# Nanobody recognition of a halobacterial output domain-containing protein

The target is a halobacterial output domain-containing protein from unclassified Caldilineaceae, possibly a single domain of it.

Target sequence: MPVADGNRQAAARQVLAERLSVVPDSLEFVSEQAVQWSDTSLGCPEPDKAYATVIVPGYRITFQHDGSQYEVHTADETGEDATYPPVSCEGG

Starting nanobody, numbered sequentially along the chain: QVQLQESGGGLVQAGGSLRLSCAASGSTSGLKLMGWYRQAPGKEREFVATITIGRRAYYADSVKGRFTISRDNAKNTVYLQMNSLKPEDTAVYYCAVSRDAYGIGDGGDGYWGQGTQVTVSS

Co-folded model of the target and the binder:
Amino acid sequence: MPVADGNRQAAARQVLAERLSVVPDSLEFVSEQAVQWSDTSLGCPEPDKAYATVIVPGYRITFQHDGSQYEVHTADETGEDATYPPVSCEGG
Amino acid sequence: QVQLQESGGGLVQAGGSLRLSCAASGSTSGLKLMGWYRQAPGKEREFVATITIGRRAYYADSVKGRFTISRDNAKNTVYLQMNSLKPEDTAVYYCAVSRDAYGIGDGGDGYWGQGTQVTVSS
Repeated sequence: MPVADGNRQAAARQVLAERLSVVPDSLEFVSEQAVQWSDTSLGCPEPDKAYATVIVPGYRITFQHDGSQYEVHTADETGEDATYPPVSCEGG
Repeated sequence: QVQLQESGGGLVQAGGSLRLSCAASGSTSGLKLMGWYRQAPGKEREFVATITIGRRAYYADSVKGRFTISRDNAKNTVYLQMNSLKPEDTAVYYCAVSRDAYGIGDGGDGYWGQGTQVTVSS
């Protein structure tokens, strides 16, 4: 999905960089895939959290860093009034 | 810390209505998500409805069309209007709020009420 990917990719890059404690420019973009998340965890559930079990349209954005690939999961919204900001989790 | 005060539960005949309320007090800045979960005896806690600070609502399939969630951001209060109640709606209903946009945990970013009993008789 190339349209409007600049804002989404930039937000995802920042989230991943903060999680990995690296500079954002060290992350190489690999891919962006549209997905339908099964609940509001966006595929990154945390233990002992309750989520709304509703379908959330979004994206799986993959970056590469230091020989490994990492995912950032998003909804299909952006900006400060977005319901679900990007989130990153291991293996997720 | 955030304290939650639930009200509006009780006993009602099938087909009836109840309105639940939950007021949040204390350190209420940044509450992005408010909602209701319920738990019947012997069952896991299940999602009922949530509403965002922008007032976008999400509902479990089992309650769509019968329940309406709303919030008053100035009063930090969330409401659940429950119409066309069925015996299957019998449960303890928990108010929950969170500074996390995605879900509601325990402590830190998320807070749970003590629960209010809703009993629907046939």

All structures and binding effects described here are computed predictions, and none has been measured.

## 1. G105D

If the binder takes on G105D, its engagement with the target will likely be impaired. Gly105, in the binder's CDR3, only grazes the target's Asp48 and Lys49, and with aspartate there the model finds no reliable binding arrangement. A carboxylate could pair with the lysine, but repulsion from Asp48 may outweigh that attraction. The starting design remains the best so far.

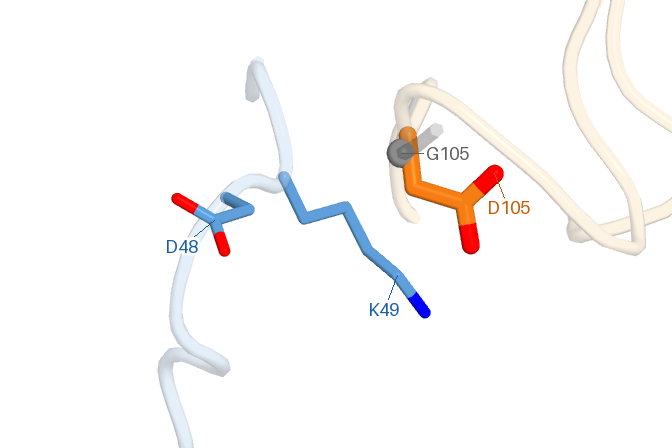
G105D beside the target's Asp48 and Lys49, with the old side chain in gray, the new one in orange and target residues in blue. Here and below, any dashes link polar atoms that lie close in one sampled model; the discussion ignores those that don't recur across predictions.

## 2. I104P

Carrying I104P, the binder is predicted to interact far more weakly than the best design so far. Ile104 in CDR3 forms a main-chain hydrogen bond with the backbone of the target's Ala50, whereas the mutant cannot be placed with confidence. Proline lacks an amide hydrogen and restricts the backbone, and either property could disrupt this pairing.

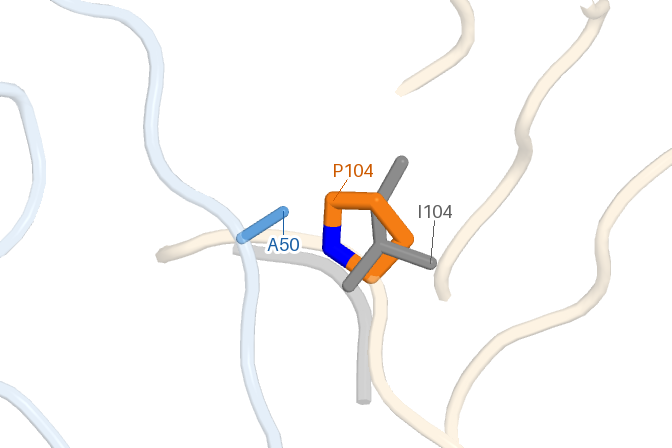
I104P with the target's Ala50.

## 3. A101I

Next to the best design so far, the A101I mutant is expected to bind much better. Ala101 in CDR3 hardly reaches the target's Thr83 and Tyr84, while isoleucine rests against Tyr84. The larger hydrocarbon side chain probably fills empty space and buries part of the aromatic ring. A101I is carried forward.

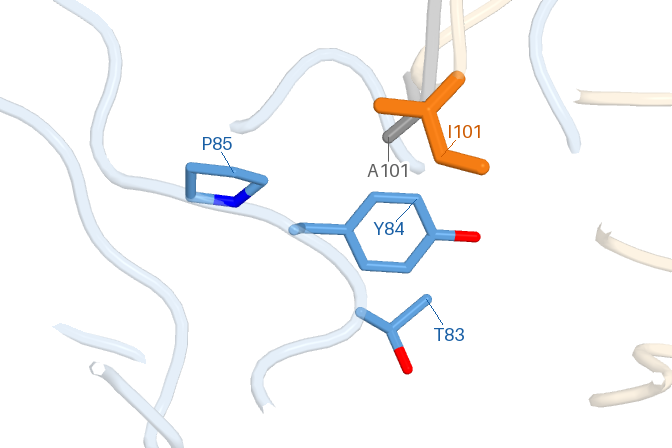
A101I with the target's Thr83, Tyr84 and Pro85.

## 4. G107T

In the prediction, the G107T mutant looks like a wash. Neither glycine nor threonine at this CDR3 position makes lasting contact with the target, which may explain the indifference. The binder's neighboring Asp106 comes close to the like-charged target Asp48, without an evident net cost. The replacement is not kept.

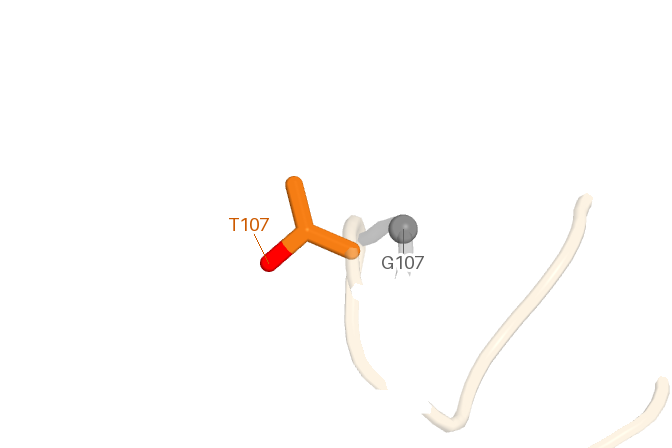
G107T, with no target residue near enough to be drawn.

## 5. R56L/D109Y

With R56L/D109Y, the binder's engagement will likely be severely impaired. Arg56 in CDR2 forms a salt bridge with the target's Glu77, and Asp109 in CDR3 forms one with its Lys49. The mutant has neither charge and yields no dependable complex. Lost charge pairing is a plausible cause, but the damage cannot be divided between the replacements.

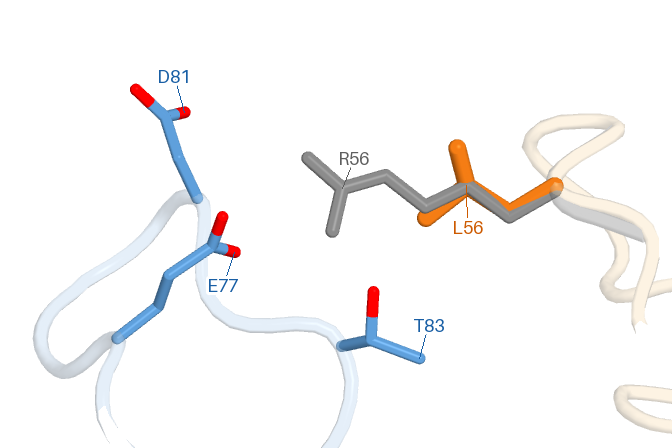
R56L overlaid on the earlier design's pose, with the target's Glu77, Asp81 and Thr83.

## 6. Y58H

Carrying Y58H, the binder forms a stronger modelled interaction than the best design so far. Tyr58 in CDR2 lies against the target's Val54 and Tyr84. Histidine keeps the Val54 contact and hydrogen-bonds to Tyr84, suggesting that a smaller ring with polar nitrogens suits this partly polar site. Y58H joins A101I in the best design so far.

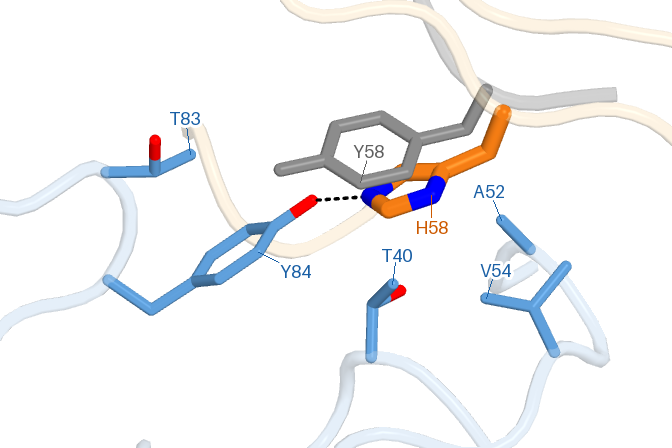
Y58H among the target's Val54, Thr83 and Tyr84.

## 7. Y102V

Relative to the best design so far, the Y102V mutant is predicted to bind far worse. Tyr102 in CDR3 nestles against the target's Tyr84, Pro85 and Val87. Its backbone hydrogen-bonds to the target's Thr40, and it also bonds to the backbone of Pro85. With valine, no credible complex emerges. A short, branched side chain probably cannot replace the reach and polar bonding of the ring.

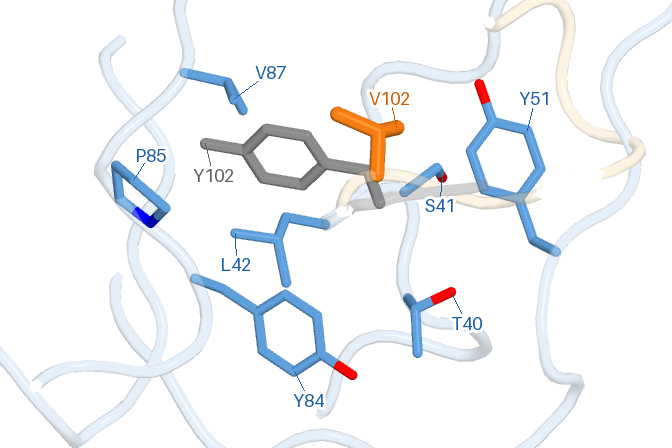
Y102V overlaid on the earlier design's pose, with the target's Thr40, Tyr84, Pro85 and Val87.

## 8. R56Y/G103V

The R56Y/G103V mutant looks like a large step backward in predicted binding. The binder's Arg56 pairs with the target's Glu77 and both touches and hydrogen-bonds to Thr83, while Gly103 in CDR3 skims the target's Ala50 and Tyr51. The mutant's position on the target is unresolved. Tyrosine removes a charge and valine may crowd the loop, so either could be responsible.

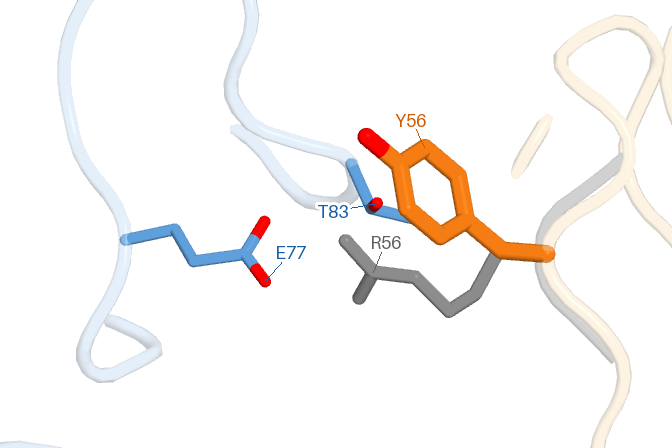
R56Y overlaid on the earlier design's pose, with the target's Glu77 and Thr83.

## 9. I104W

If the binder takes on I104W, its engagement is expected to suffer greatly. Ile104 meets the target's Ala50 backbone to backbone, and the tryptophan mutant has no trustworthy docked structure. Although that bond needs no particular side chain, a bulky indole may disturb the loop shape that presents it. The contacts alone do not settle the cause.

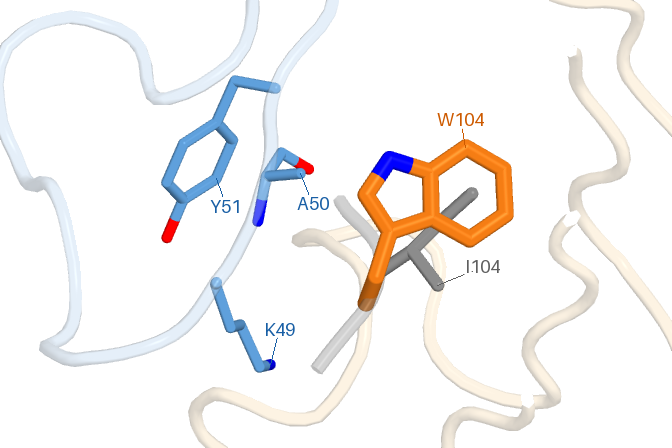
I104W overlaid on the earlier design's pose, with the target's Lys49, Ala50 and Tyr51.

## 10. D100H/I104L

Carrying D100H/I104L, the binder has a far weaker predicted interaction than the best design so far. In CDR3, Asp100 forms a salt bridge with the target's Lys49, and Ile104 bonds to the backbone of its Ala50. The model cannot seat the mutant reliably. Histidine gives up the negative charge, and leucine moves a branch point, which may alter the loop. Their effects cannot be separated.

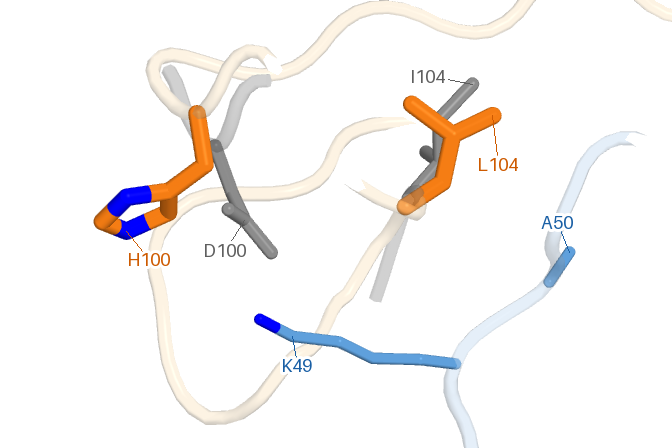
D100H/I104L overlaid on the earlier design's pose, with the target's Lys49 and Ala50.

## 11. Y102H/G105S

Next to the best design so far, the Y102H/G105S mutant is computed to bind better. The binder's His102 preserves the tyrosine's hydrogen bonds to the target's Thr40 and Pro85 and its packing against Tyr84, Pro85 and Val87, and it also touches Leu42. Ser105 settles against the target's Lys49, which glycine only brushed.

Elsewhere, the binder's Arg56 gains the target's Glu80 as a partner, through packing, a salt bridge and a hydrogen bond to its backbone. A compact polar ring and a small hydroxyl side chain may together improve the seating of the binder, though neither can be credited alone. Both replacements are carried forward.

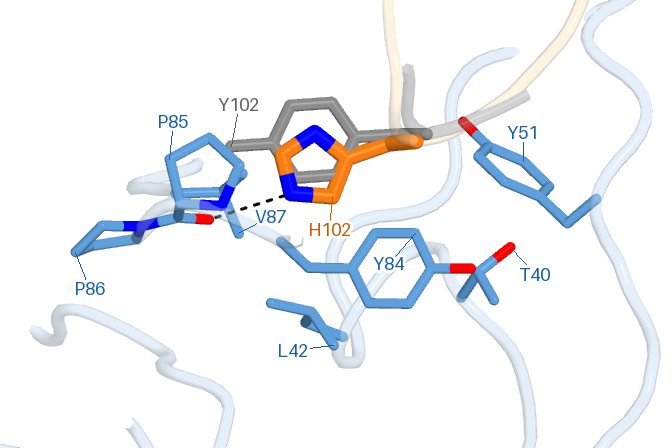
Y102H with the target's Thr40, Leu42, Tyr84, Pro85 and Val87.

## 12. R56Y

On its own, R56Y looks like a major setback for predicted binding. The binder's Arg56 now forms salt bridges with the target's Glu80 and Asp81, bonds to the Glu80 backbone and lies against Glu80 and Thr83. With tyrosine, no convincing complex is found. This isolated replacement suggests that the acidic patch needs a positive partner, for which an aromatic ring is a poor substitute.

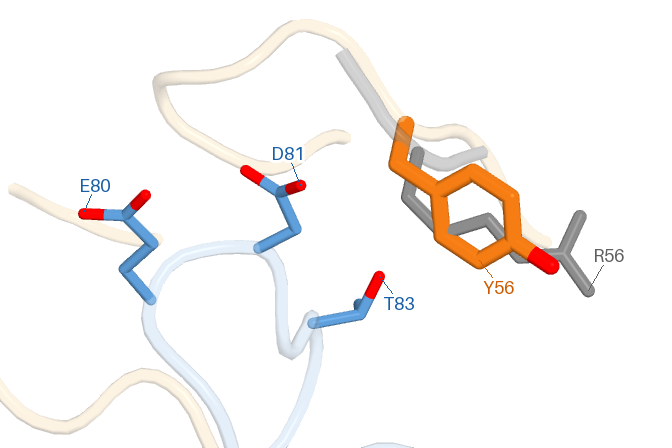
R56Y with the target's Glu80, Asp81 and Thr83.

## 13. D106Y

If the binder takes on D106Y, its engagement will likely be weakened. Asp106 in CDR3 shares a backbone hydrogen bond with the target's Asp48, despite their like charges. Tyrosine keeps that bond, removes the repulsion and adds packing against Asp48, so the local contacts do not explain the result. The cost may lie farther away, where the binder's His58 loses a hydrogen bond it has been making to the target's Asp81.

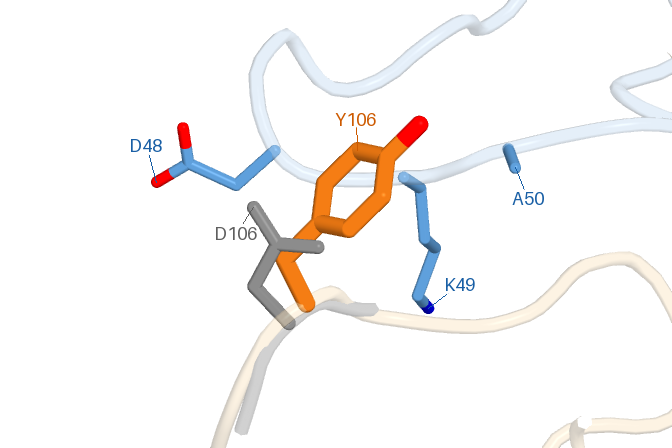
D106Y with the target's Asp48, Lys49 and Ala50.

## 14. H58Y

Carrying the reversion H58Y, the binder is predicted to interact far more weakly than the best design so far. Either ring contacts the target's Val54 and Tyr84, but tyrosine trades histidine's hydrogen bonds with Asp81 and Tyr84 for one with Thr83. The binder's Arg56 also loses its hold on the target's Glu80. The longer side chain seems to unsettle the polar network around CDR2, in agreement with mutant 6.

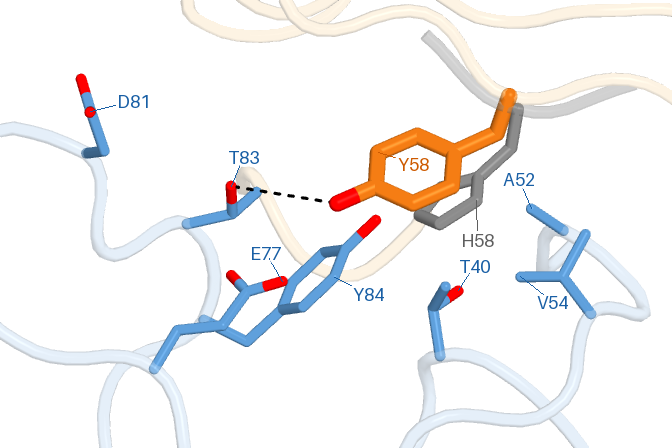
H58Y with the target's Val54, Asp81, Thr83 and Tyr84.

## 15. G103E

Compared with the best design so far, the G103E mutant is expected to bind much worse. The binder's Gly103 passes lightly over the target's Lys49, Ala50 and Tyr51, and glutamate leaves the binding arrangement undetermined. The nearby lysine apparently offers no rescue. As may be true for valine in mutant 8, the loop could lack room for a side chain or need a backbone conformation that favors glycine.

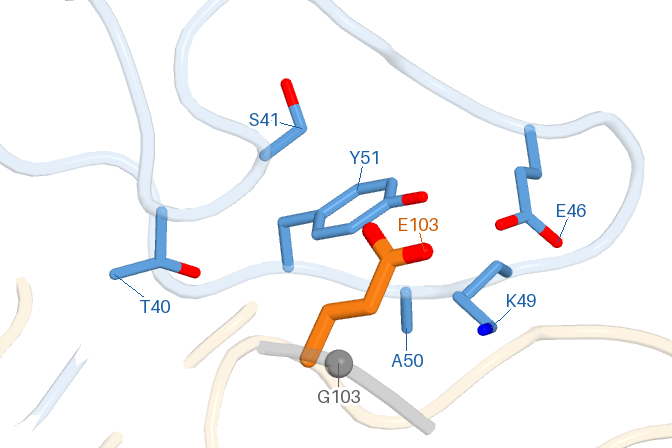
G103E overlaid on the earlier design's pose, with the target's Glu46, Lys49, Ala50 and Tyr51.

## 16. T52I

The T52I mutant looks like a step backward in the model. Threonine and isoleucine at this CDR2 position both lean on the target's Tyr84. The binder's Arg55 gains a hydrogen bond to the backbone of the target's Ala82, but Arg56 lets go of Glu80. Replacing the hydroxyl with a larger nonpolar group may shift CDR2, exchanging a valuable interaction for a lesser one.

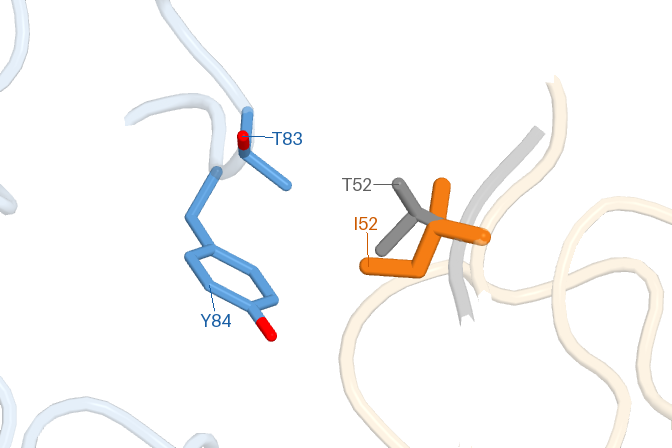
T52I with the target's Thr83 and Tyr84.

## 17. R56K/S105G

With R56K/S105G, the binder's engagement will likely be reduced. Lys56 still touches the target's Thr83 but lacks arginine's links to Glu80 and Asp81, and Gly105 returns to glancing contact with the target's Asp48 and Lys49. The binder's Asp109 gains a salt bridge to Lys49, while its His58 and Asp106 lose their hydrogen bonds to Asp81 and Asp48, respectively. Arginine's broad guanidinium group may matter beyond its charge, although the loss of serine could also account for the decline.

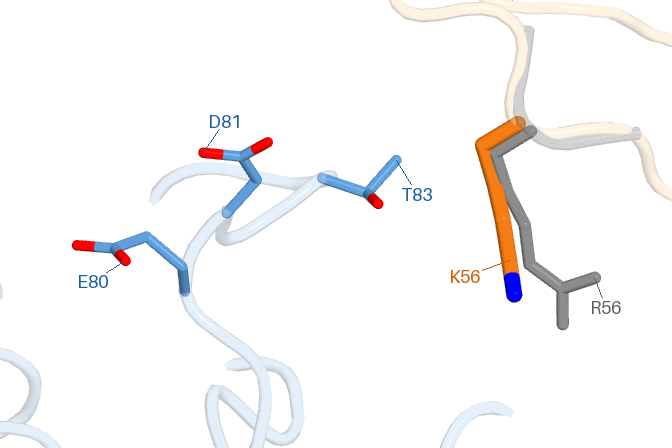
R56K with the target's Glu80, Asp81 and Thr83.

## 18. H102T/I104Y

Carrying H102T/I104Y, the binder forms a far weaker computed interaction than the best design so far. Its Thr102 keeps the backbone bond to the target's Thr40, still touches Pro85 and adds a hydrogen bond to Lys49. However, it loses the bond to the Pro85 backbone and the packing against Leu42, Tyr84 and Val87.

The binder's Tyr104 retains the backbone pairing with the target's Ala50 and also rests against it. Framework Phe47 picks up the target's Thr53, while Arg56 parts from Glu80. Losing the ring at 102 is a plausible cause, as in mutant 7, but a contribution from Tyr104 cannot be excluded.

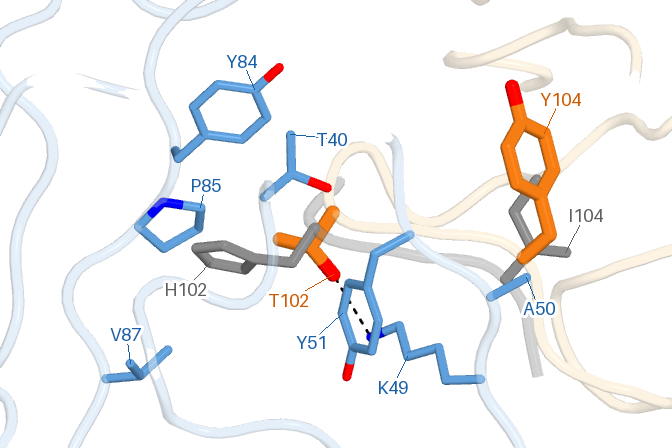
H102T/I104Y with the target's Thr40, Lys49, Ala50, Tyr84, Pro85 and Val87.

## 19. S105I

Next to the best design so far, the S105I mutant is predicted to bind far worse. The binder's Ser105 sits against the target's Lys49, whereas isoleucine gives no well-defined complex. Taken with the aspartate result, this suggests that the site beside the target's Asp48 and Lys49 prefers a small, uncharged residue.

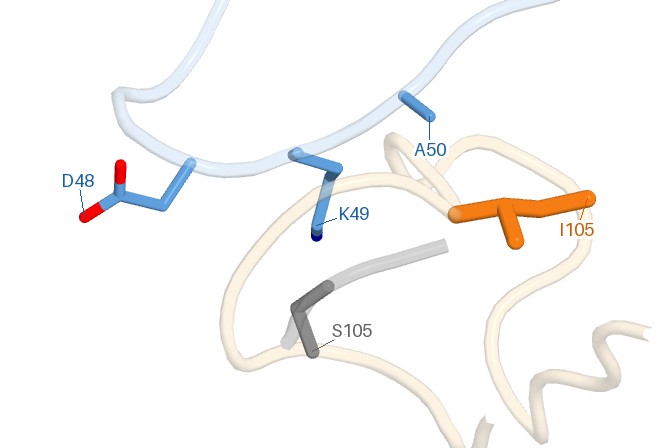
S105I overlaid on the earlier design's pose, with the target's Asp48, Lys49 and Ala50.

## The final design

The best design overall is mutant 11, which carries Y58H/A101I/Y102H/G105S. Its interface is modelled with confidence, and it is predicted to bind far better than the starting nanobody.

Final sequence: QVQLQESGGGLVQAGGSLRLSCAASGSTSGLKLMGWYRQAPGKEREFVATITIGRRAHYADSVKGRFTISRDNAKNTVYLQMNSLKPEDTAVYYCAVSRDIHGISDGGDGYWGQGTQVTVSS

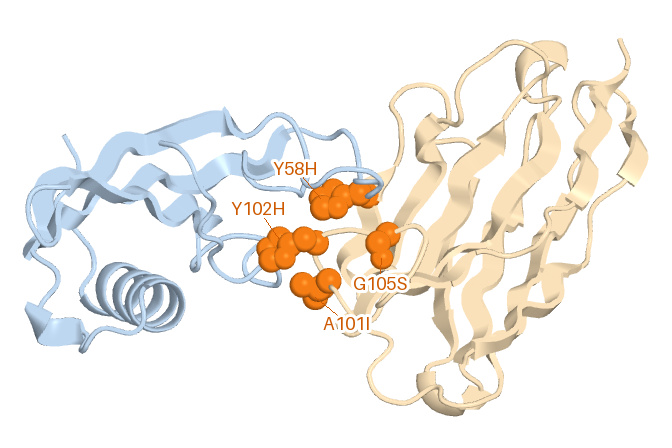
The whole final complex, with the target in pale blue, the binder in pale orange and side chains that differ from the start as orange spheres.

## What this target wants from a binder

Around the target's Tyr84 and Pro85, the predictions favor a hydrophobic side chain such as isoleucine at binder position 101 and a ring that can hydrogen-bond, histidine or tyrosine, at 102. At the acidic patch of Glu80 and Asp81, they favor the binder's Arg56, supported by histidine at 58 and threonine at 52.

Along the target's Asp48, Lys49 and Ala50, they favor keeping CDR3's Asp100 for its salt bridge, Gly103 for its minimal size, Ile104 and Asp106 with their backbone pairing, and a small neutral residue such as serine at 105. The binder's framework residues Tyr37, Phe47 and Trp112 cover the target's stretch from Ala50 to Val54, though no mutant tests them.

The predictions disfavor removing the charge at binder position 56, enlarging 52 or 58, losing the ring at 102, and placing proline or tryptophan at 104 or bulky or acidic side chains at 103 and 105. An added contact is no assurance of better predicted binding, especially when the network linking CDR2 to the target's Glu80 and Asp81 loosens in exchange.